Researcher: How does an antibody grip a surface where acidic and basic side chains sit among small hydrophobic ones? The target is a PRC-barrel domain-containing protein from Sorangium cellulosum, and the binder is an Fv with a heavy chain (HC) and a light chain (LC), each numbered sequentially.

Target: MRLTYEQDVRGHSVVDAEGSVIGEVEQLYLDSESMRLAGLRIKLRSEAAEVLGVQHGLFRAGFLDVPAEAIQSLGQAVVLRIQARTLLTPPVSGRPGSPS

Starting design: VH: QVQLVQSGSELKKPGASVKVSCKASEYTSTNYVINWVKQAPGQGFEWMGWIITDNGVPTYAQGFTGRFVFSLDTSVSTAYLQISSLKAEDTATYYCANRRRGALYYWGQGTTVTVSS VL: DVVMTQTPPSLPVNPGEPASISCRSSQSLDGEYGPTFLHWYLQKPGQSPQLLIYKVSNRASGVPDRFSGSGSGTDFTLKISWVEAEDVGVYFCSQNPVLSSTFGGGTKLEIK

Predicted starting complex, target first:
Amino acid sequence: MRLTYEQDVRGHSVVDAEGSVIGEVEQLYLDSESMRLAGLRIKLRSEAAEVLGVQHGLFRAGFLDVPAEAIQSLGQAVVLRIQARTLLTPPVSGRPGSPS
Amino acid sequence: QVQLVQSGSELKKPGASVKVSCKASEYTSTNYVINWVKQAPGQGFEWMGWIITDNGVPTYAQGFTGRFVFSLDTSVSTAYLQISSLKAEDTATYYCANRRRGALYYWGQGTTVTVSS
Amino acid sequence: DVVMTQTPPSLPVNPGEPASISCRSSQSLDGEYGPTFLHWYLQKPGQSPQLLIYKVSNRASGVPDRFSGSGSGTDFTLKISWVEAEDVGVYFCSQNPVLSSTFGGGTKLEIK
Repeated sequence: MRLTYEQDVRGHSVVDAEGSVIGEVEQLYLDSESMRLAGLRIKLRSEAAEVLGVQHGLFRAGFLDVPAEAIQSLGQAVVLRIQARTLLTPPVSGRPGSPS
Repeated sequence: QVQLVQSGSELKKPGASVKVSCKASEYTSTNYVINWVKQAPGQGFEWMGWIITDNGVPTYAQGFTGRFVFSLDTSVSTAYLQISSLKAEDTATYYCANRRRGALYYWGQGTTVTVSS
Repeated sequence: DVVMTQTPPSLPVNPGEPASISCRSSQSLDGEYGPTFLHWYLQKPGQSPQLLIYKVSNRASGVPDRFSGSGSGTDFTLKISWVEAEDVGVYFCSQNPVLSSTFGGGTKLEIK
């Protein structure tokens, strides 16, 4: 079993499948029943929030929640399997895993 | 759009060091990762790893640890590949590349390092 | 590790004829999420590589429509519907997720 501390992941840069650095890890989510990683909350850079159309404002950062299934790796950088915009728009029925 | 301009080719002796530069000469309005790729003479490509241009955090492919160091100077939009304790097998052309749309979309012109007695 | 195998290693073609290059991966490249990150590059003599096709079938900017890509799973194909003299060079497929990249051994396209 390989262990990773939250402090070794929080603040790490997040890179999506297109190679864009979109933000940094804000927090981890656990599934309280299975005790497994359920996902991450990403604090978006302002540039990424603008591109993605995520509300960020005068006094708050934009955030994006990432399910564990969309994570390719947790390391010195967090790498996603998908484009960030796919997390804002559910996959179209009949074509699973097709981001837009 | 991104243009990547690399430093000139170098002739080195075994045991020396080399530092290859890769400058983004257009503009960098978005944060990217810079990939490094090796092509030995007459051969295909080996991905060496990448560095995040936002904070300078490198990731190295297996086989490119120890003697290979990626770094940045963000004040001049330049990434570096340093190879220490050069060996004959390091003779290759080294490319920097910017990943877009999942592919290595923009490539530098390459820097040939020749390690010869 | 994913191994990418290209065939043929050399492809002599008459100008104006079609050409086809095969790339096979040791594992399925189909993902549960998102597109398949299988790409094609051309390296002309003395030049750096240029992207031709990304994500199986999408032409990069400036690439003529006589180039097309297709495939799924472990089997992928680059087709040139009409070979021109400027197409000479070595074609590489690659599987390029953000974290790692592996390349095929190359296919040298030559004019007969």

Modeller: It has to satisfy the charges and polar groups it buries while fitting the shape, and the starting design has no reliably predicted pose. Every structure and binding outcome here is a computer prediction, with no assay behind it.

Researcher: What happens with HC R101S and LC Y33V?

Modeller: Neither original residue has a dependable contact, and the candidate ranks lower than the start. The pose stays uncertain, so contacts offer no explanation.

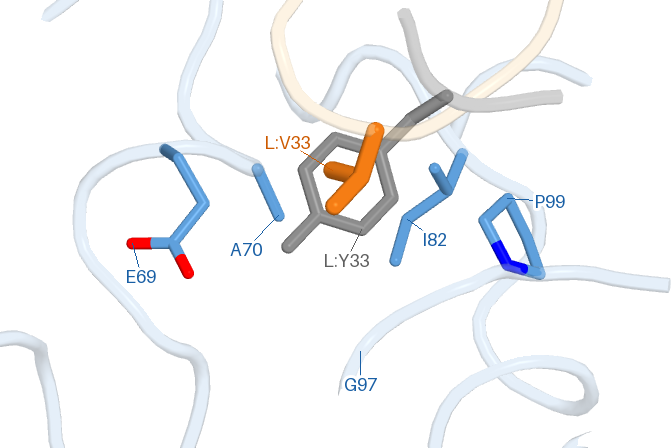
LC Y33V near target E69, A70 and I82, with the old side chain gray, the new one orange and target residues blue. The close-ups each come from a single predicted structure, whose polar contacts are dashed; the discussion ignores those that don't recur across predictions.

Researcher: And LC F37V with LC K55T?

Modeller: Again there are no trustworthy contacts to begin with. This ranks lower too. It gives up an aromatic ring and a positive charge, but with the pose still unresolved, neither can be blamed.

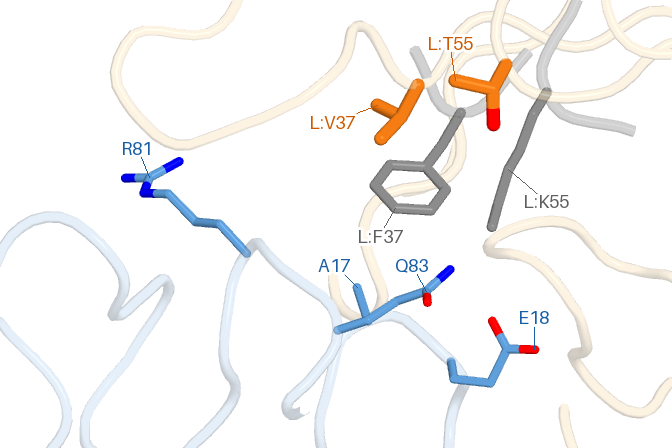
LC K55T and F37V with target A17, E18, R81 and Q83.

Researcher: What about HC R99A alone?

Modeller: This CDR-H3 arginine has no defined partner. The candidate ranks higher and becomes the running best. A pose emerges, with HC A99 just grazing target E18 and G19. Since alanine adds so little, removing a bulky, charged side chain probably lets the loop settle against the target.

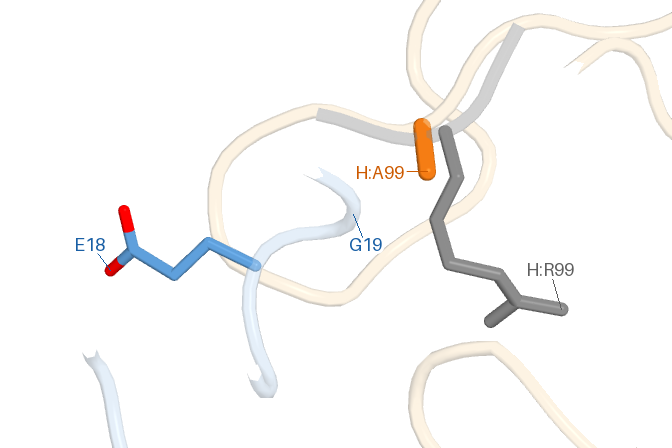
HC R99A beside target E18 and G19.

Researcher: Suppose we add HC N55Q and LC Y33W.

Modeller: HC N55 hydrogen-bonds to target S13, and LC Y33 rests against target E69. The ranking holds about level, so the running best stays. The glutamine keeps its bond and reaches the backbone of target G11, while the tryptophan lies against target P67, I82 and T86. Extra contacts need not improve predicted binding.

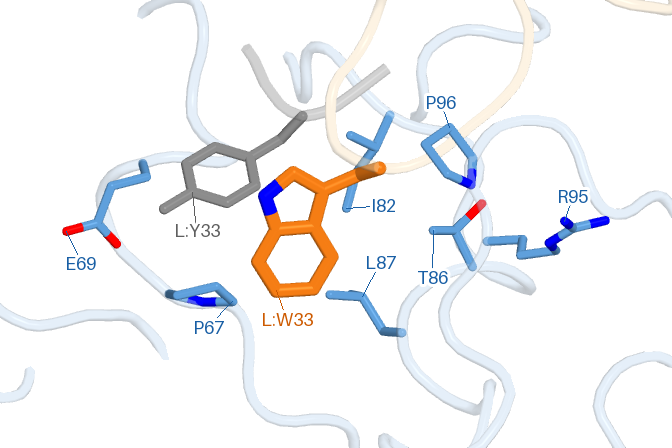
LC Y33W with target P67, E69, I82 and T86.

Researcher: How do LC G34T and LC P35D fare?

Modeller: Neither CDR-L1 residue touches the target consistently beforehand. The pair ranks higher and is carried forward. LC T34 packs against target I82, and LC D35 hydrogen-bonds to target Q83, despite sitting near the like charge of target E18. These contacts may anchor the loop, though replacing glycine and proline also changes its backbone preferences.

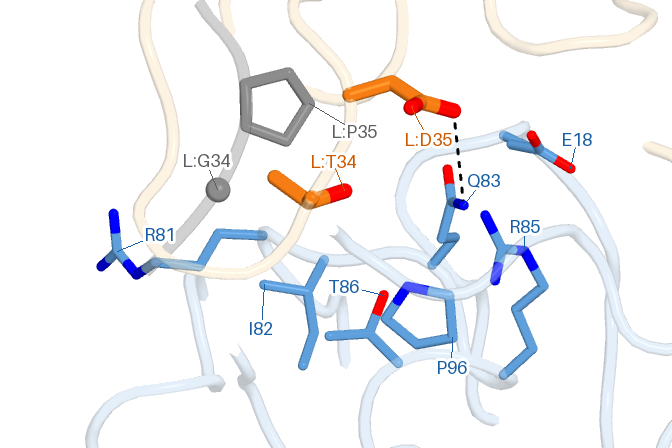
LC G34T and P35D near target E18, I82 and Q83.

Researcher: Then HC I34M with LC G31R?

Modeller: Both start without a lasting contact. The candidate ranks higher, making it the running best. LC R31 hydrogen-bonds to the backbone of target R81. HC M34 stays off the target, but its neighbours engage: HC Y32 packs on target S20, and HC V33 pairs backbones with target G19. The methionine may reposition CDR-H1, although either edit could be responsible.

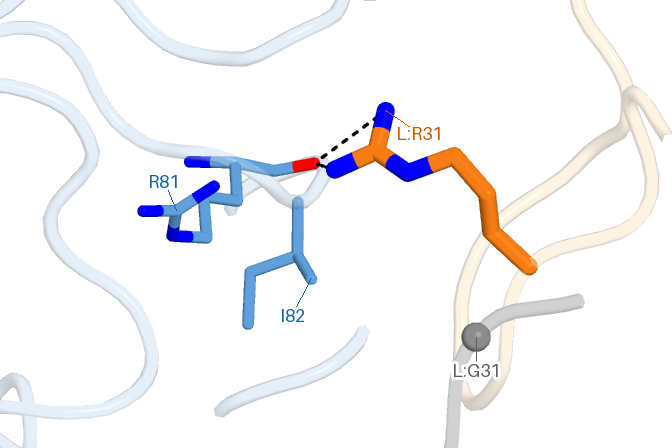
LC G31R with target R81 and I82.

Researcher: What if HC N55Q comes with LC Y33F?

Modeller: The asparagine bonds to target S13, and the tyrosine now only brushes target I82 and T86. The ranking hardly moves, and neither edit is kept. HC Q55 again bonds to target S13 and G11, while LC F33 lies along target P96, G97 and S98. The tyrosine hydroxyl looks dispensable.

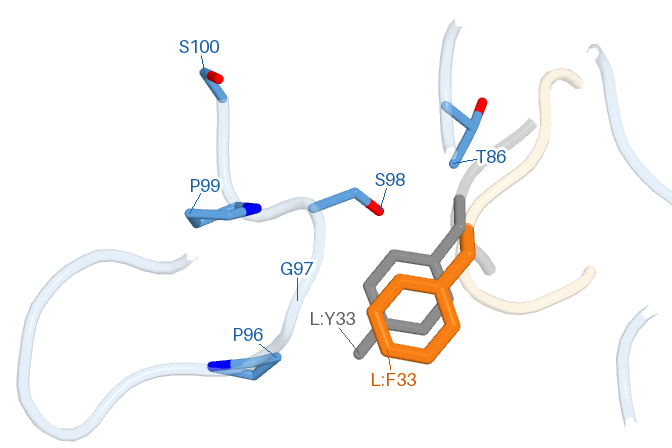
LC Y33F with target T86, P96, G97 and S98.

Researcher: Where do LC D35Q and LC F37I land?

Modeller: The aspartate bonds to target Q83 near target E18, and the phenylalanine covers target A17 and E18. This candidate ranks far lower, with no reliable pose left. Any relief of charge repulsion is apparently outweighed by losing the ring, the aspartate's bond, or both.

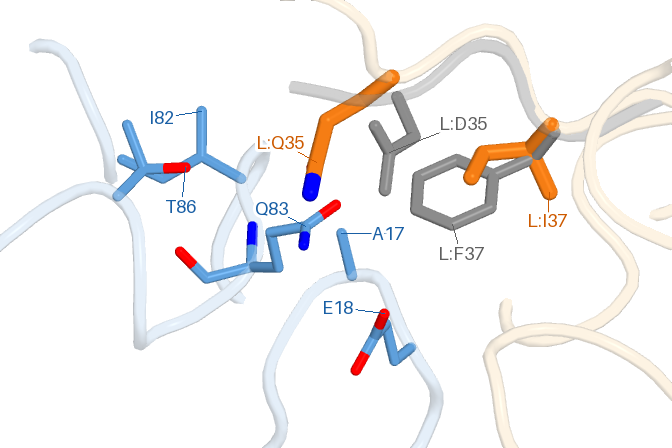
LC D35Q and F37I laid onto the earlier pose, near target A17, E18 and Q83.

Researcher: And HC Y32R with LC E32Q?

Modeller: The tyrosine packs against target S20, while the glutamate scarcely reaches target I82. The result is roughly a tie, leaving the running best in place. HC R32 forms a salt bridge with target E47 but approaches positive target R45, and HC V33 loses its backbone bond. LC Q32 makes no stable contact. Gains and costs plausibly cancel.

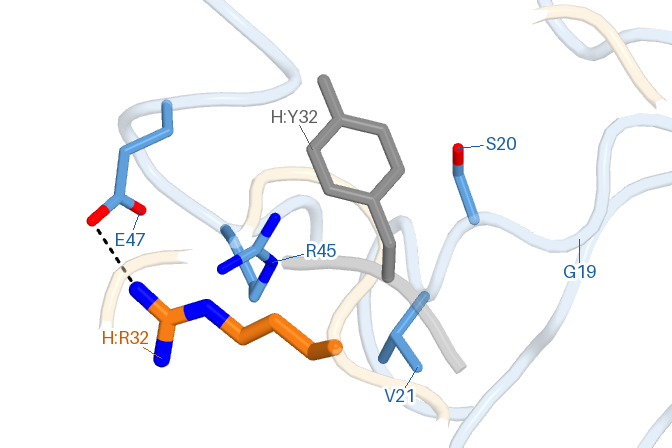
HC Y32R with target S20, V21, R45 and E47.

Researcher: How about HC R101F with LC F37I?

Modeller: The arginine skims target E18, and the phenylalanine sits on target A17 and E18. It ranks lower. HC F101 still only skims, LC I37 leaves that patch, and HC V33 loses its hold on target V15 and G19. Every candidate replacing LC F37 has dropped, suggesting that the flat ring matters, though each carries a second edit.

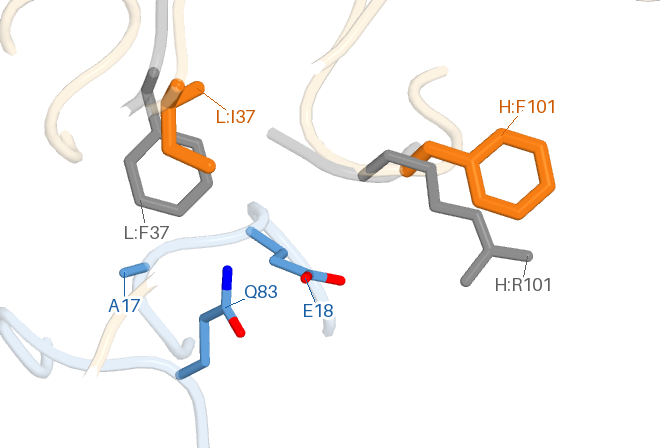
LC F37I and HC R101F near target A17, E18 and Q83.

Researcher: What do HC V33Y and LC T34K do?

Modeller: The valine nestles against target V15 and G19, bonding to the latter's backbone, and the threonine touches target I82. The candidate ranks much lower and loses its defined pose. Tyrosine may be too large where the backbones meet, but the lysine could also contribute.

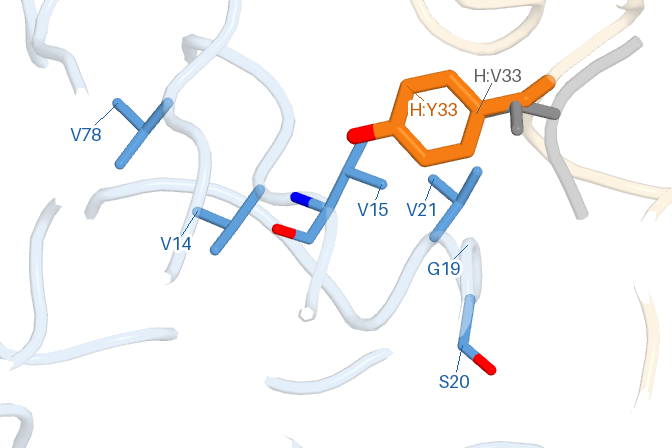
HC V33Y laid onto the earlier pose, near target V15, G19 and V21.

Researcher: Consider LC Y33G with LC D35P.

Modeller: The tyrosine lightly touches target I82 and T86, and the aspartate bonds to target Q83. Together the edits rank lower. The glycine only grazes target T86, and the restored proline cannot make the Q83 bond. That loss, or a looser loop without the ring, may explain the drop.

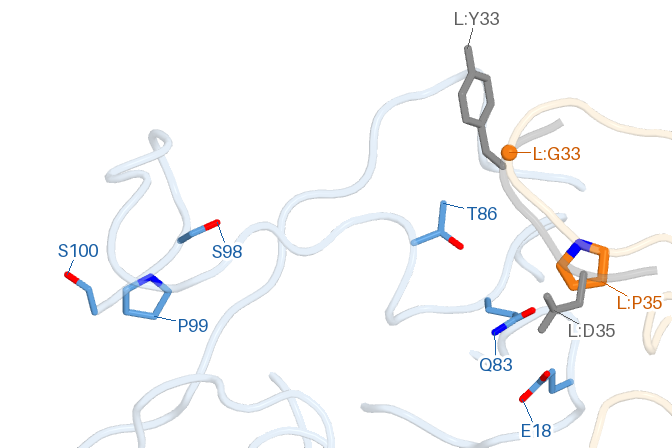
LC Y33G and D35P with target E18, Q83 and T86.

Researcher: What about HC R100I and HC G102T?

Modeller: The arginine barely reaches target E18, while the glycine pairs with that residue's backbone. This ranks lower. HC I100 has no steady partner. HC T102 keeps the backbone bond and adds packing, but the pose shifts, and HC T30 and N31 lose bonds to target R45 and V21. Added bulk in CDR-H3 may lever CDR-H1 away.

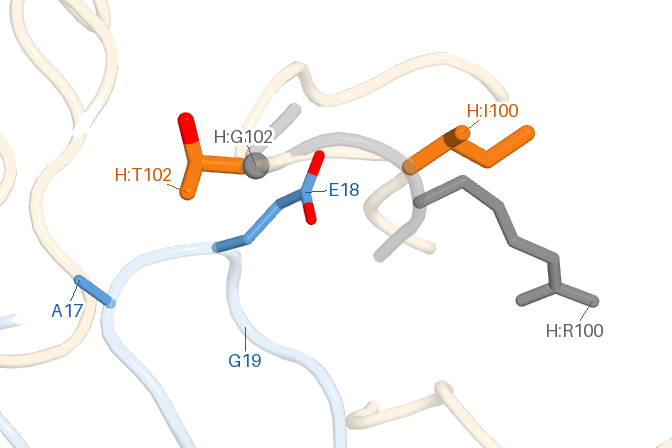
HC G102T and R100I near target A17, E18 and G19.

Researcher: And histidines, HC N55H and LC T34H?

Modeller: The original residues bond to target S13 and pack on target I82, respectively. The ranking is essentially unchanged, so neither edit stays. Both histidines preserve those roles, and LC H34 also reaches target R81 and Q83, while HC W50 slips off target A77. Both positions seem to accept other neutral polar side chains.

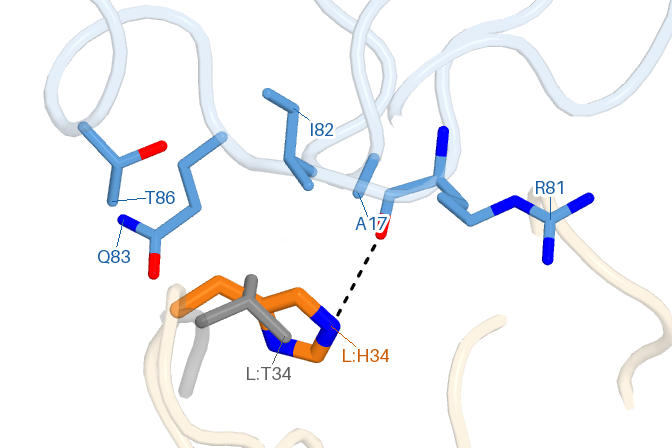
LC T34H with target R81, I82 and Q83.

Researcher: What follows from HC P58T and LC A60F?

Modeller: These CDR-H2 and CDR-L2 residues have no regular contact with the target. The candidate ranks far higher and takes over as the running best. Neither new residue engages the target either. Elsewhere, HC V57 gains packing on target A77 and HC R101 pairs backbones with target E18, while some other packing is lost. Removing proline might relax CDR-H2, but the contacts do not explain so large a gain.

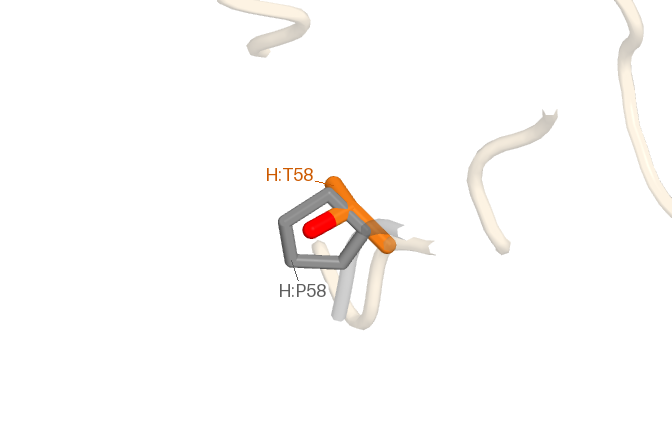
HC P58T, with no target residue close enough to be drawn.

Researcher: How does HC V33L with LC E32P compare?

Modeller: The valine holds target V15 and G19, and the glutamate brushes target I82. It ranks lower. The proline brushes the same residue. The leucine still packs, but its backbone bond to target G19 disappears, as does that between HC N31 and target V21. As with tyrosine, a larger side chain may keep the backbones apart.

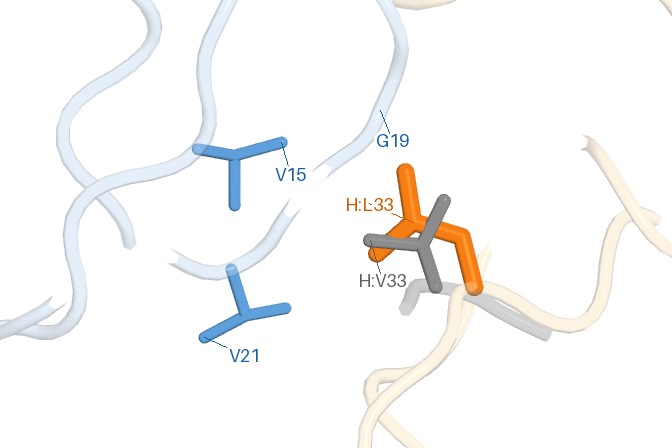
HC V33L with target V15, G19 and V21.

Researcher: And HC N31G with HC R100K?

Modeller: The asparagine bonds to target R45 and E47 and pairs backbones with target V21, while the arginine grazes target E18. The candidate ranks lower. The lysine grazes likewise, but the glycine keeps only the backbone bond, and neighbouring contacts fade. Losing an amide that can both donate and accept hydrogen bonds is the likelier cause.

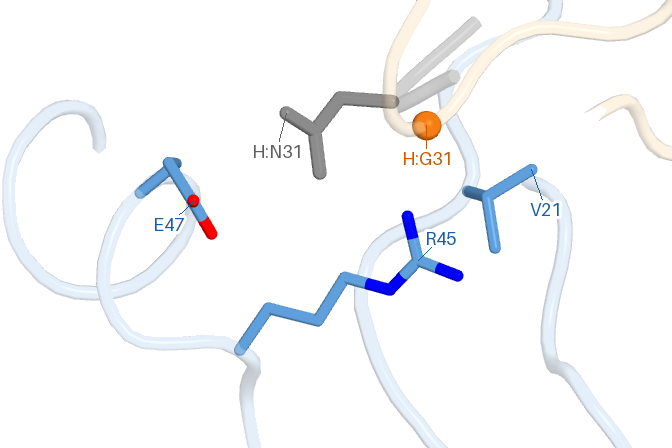
HC N31G with target V21, R45 and E47.

Researcher: Which design is best overall?

Modeller: The one carrying HC I34M, P58T and R99A with LC G31R, G34T, P35D and A60F. It ranks far higher than the start, with a confidently predicted interface.

Final design: VH: QVQLVQSGSELKKPGASVKVSCKASEYTSTNYVMNWVKQAPGQGFEWMGWIITDNGVTTYAQGFTGRFVFSLDTSVSTAYLQISSLKAEDTATYYCANARRGALYYWGQGTTVTVSS VL: DVVMTQTPPSLPVNPGEPASISCRSSQSLDREYTDTFLHWYLQKPGQSPQLLIYKVSNRFSGVPDRFSGSGSGTDFTLKISWVEAEDVGVYFCSQNPVLSSTFGGGTKLEIK

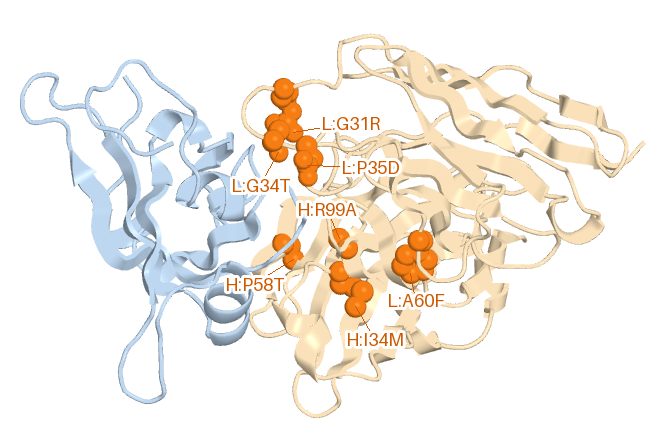
The final complex, with the target pale blue, the binder pale orange and side chains that differ from the start as orange spheres.

Researcher: So what does this target want from a binder?

Modeller: The predictions favor close backbone pairing with the target loop from A17 to V21: HC R101 and G102 with target E18, HC V33 with target G19, and HC N31 with target V21. That fit seems to suit a small side chain at HC 99, a compact hydrophobic one at HC 33, and an amide at HC 31 bridging target R45 and E47.

Around it, HC W50 and I52 cover target V15, HC D54 and LC K55 form salt bridges with target R45 and E18, respectively, and a polar HC 55 meets target S13. The predictions also favor aromatic rings at LC 33 and 37, arginine at LC 31 reaching the backbone of target R81, and threonine and aspartate at LC 34 and 35 against target I82 and Q83.

They argue against enlarging HC 33, crowding HC 102, or stripping HC N31 and LC F37, though that evidence comes from paired edits. They also favor keeping HC T58 and LC F60 together, even though neither holds the target directly.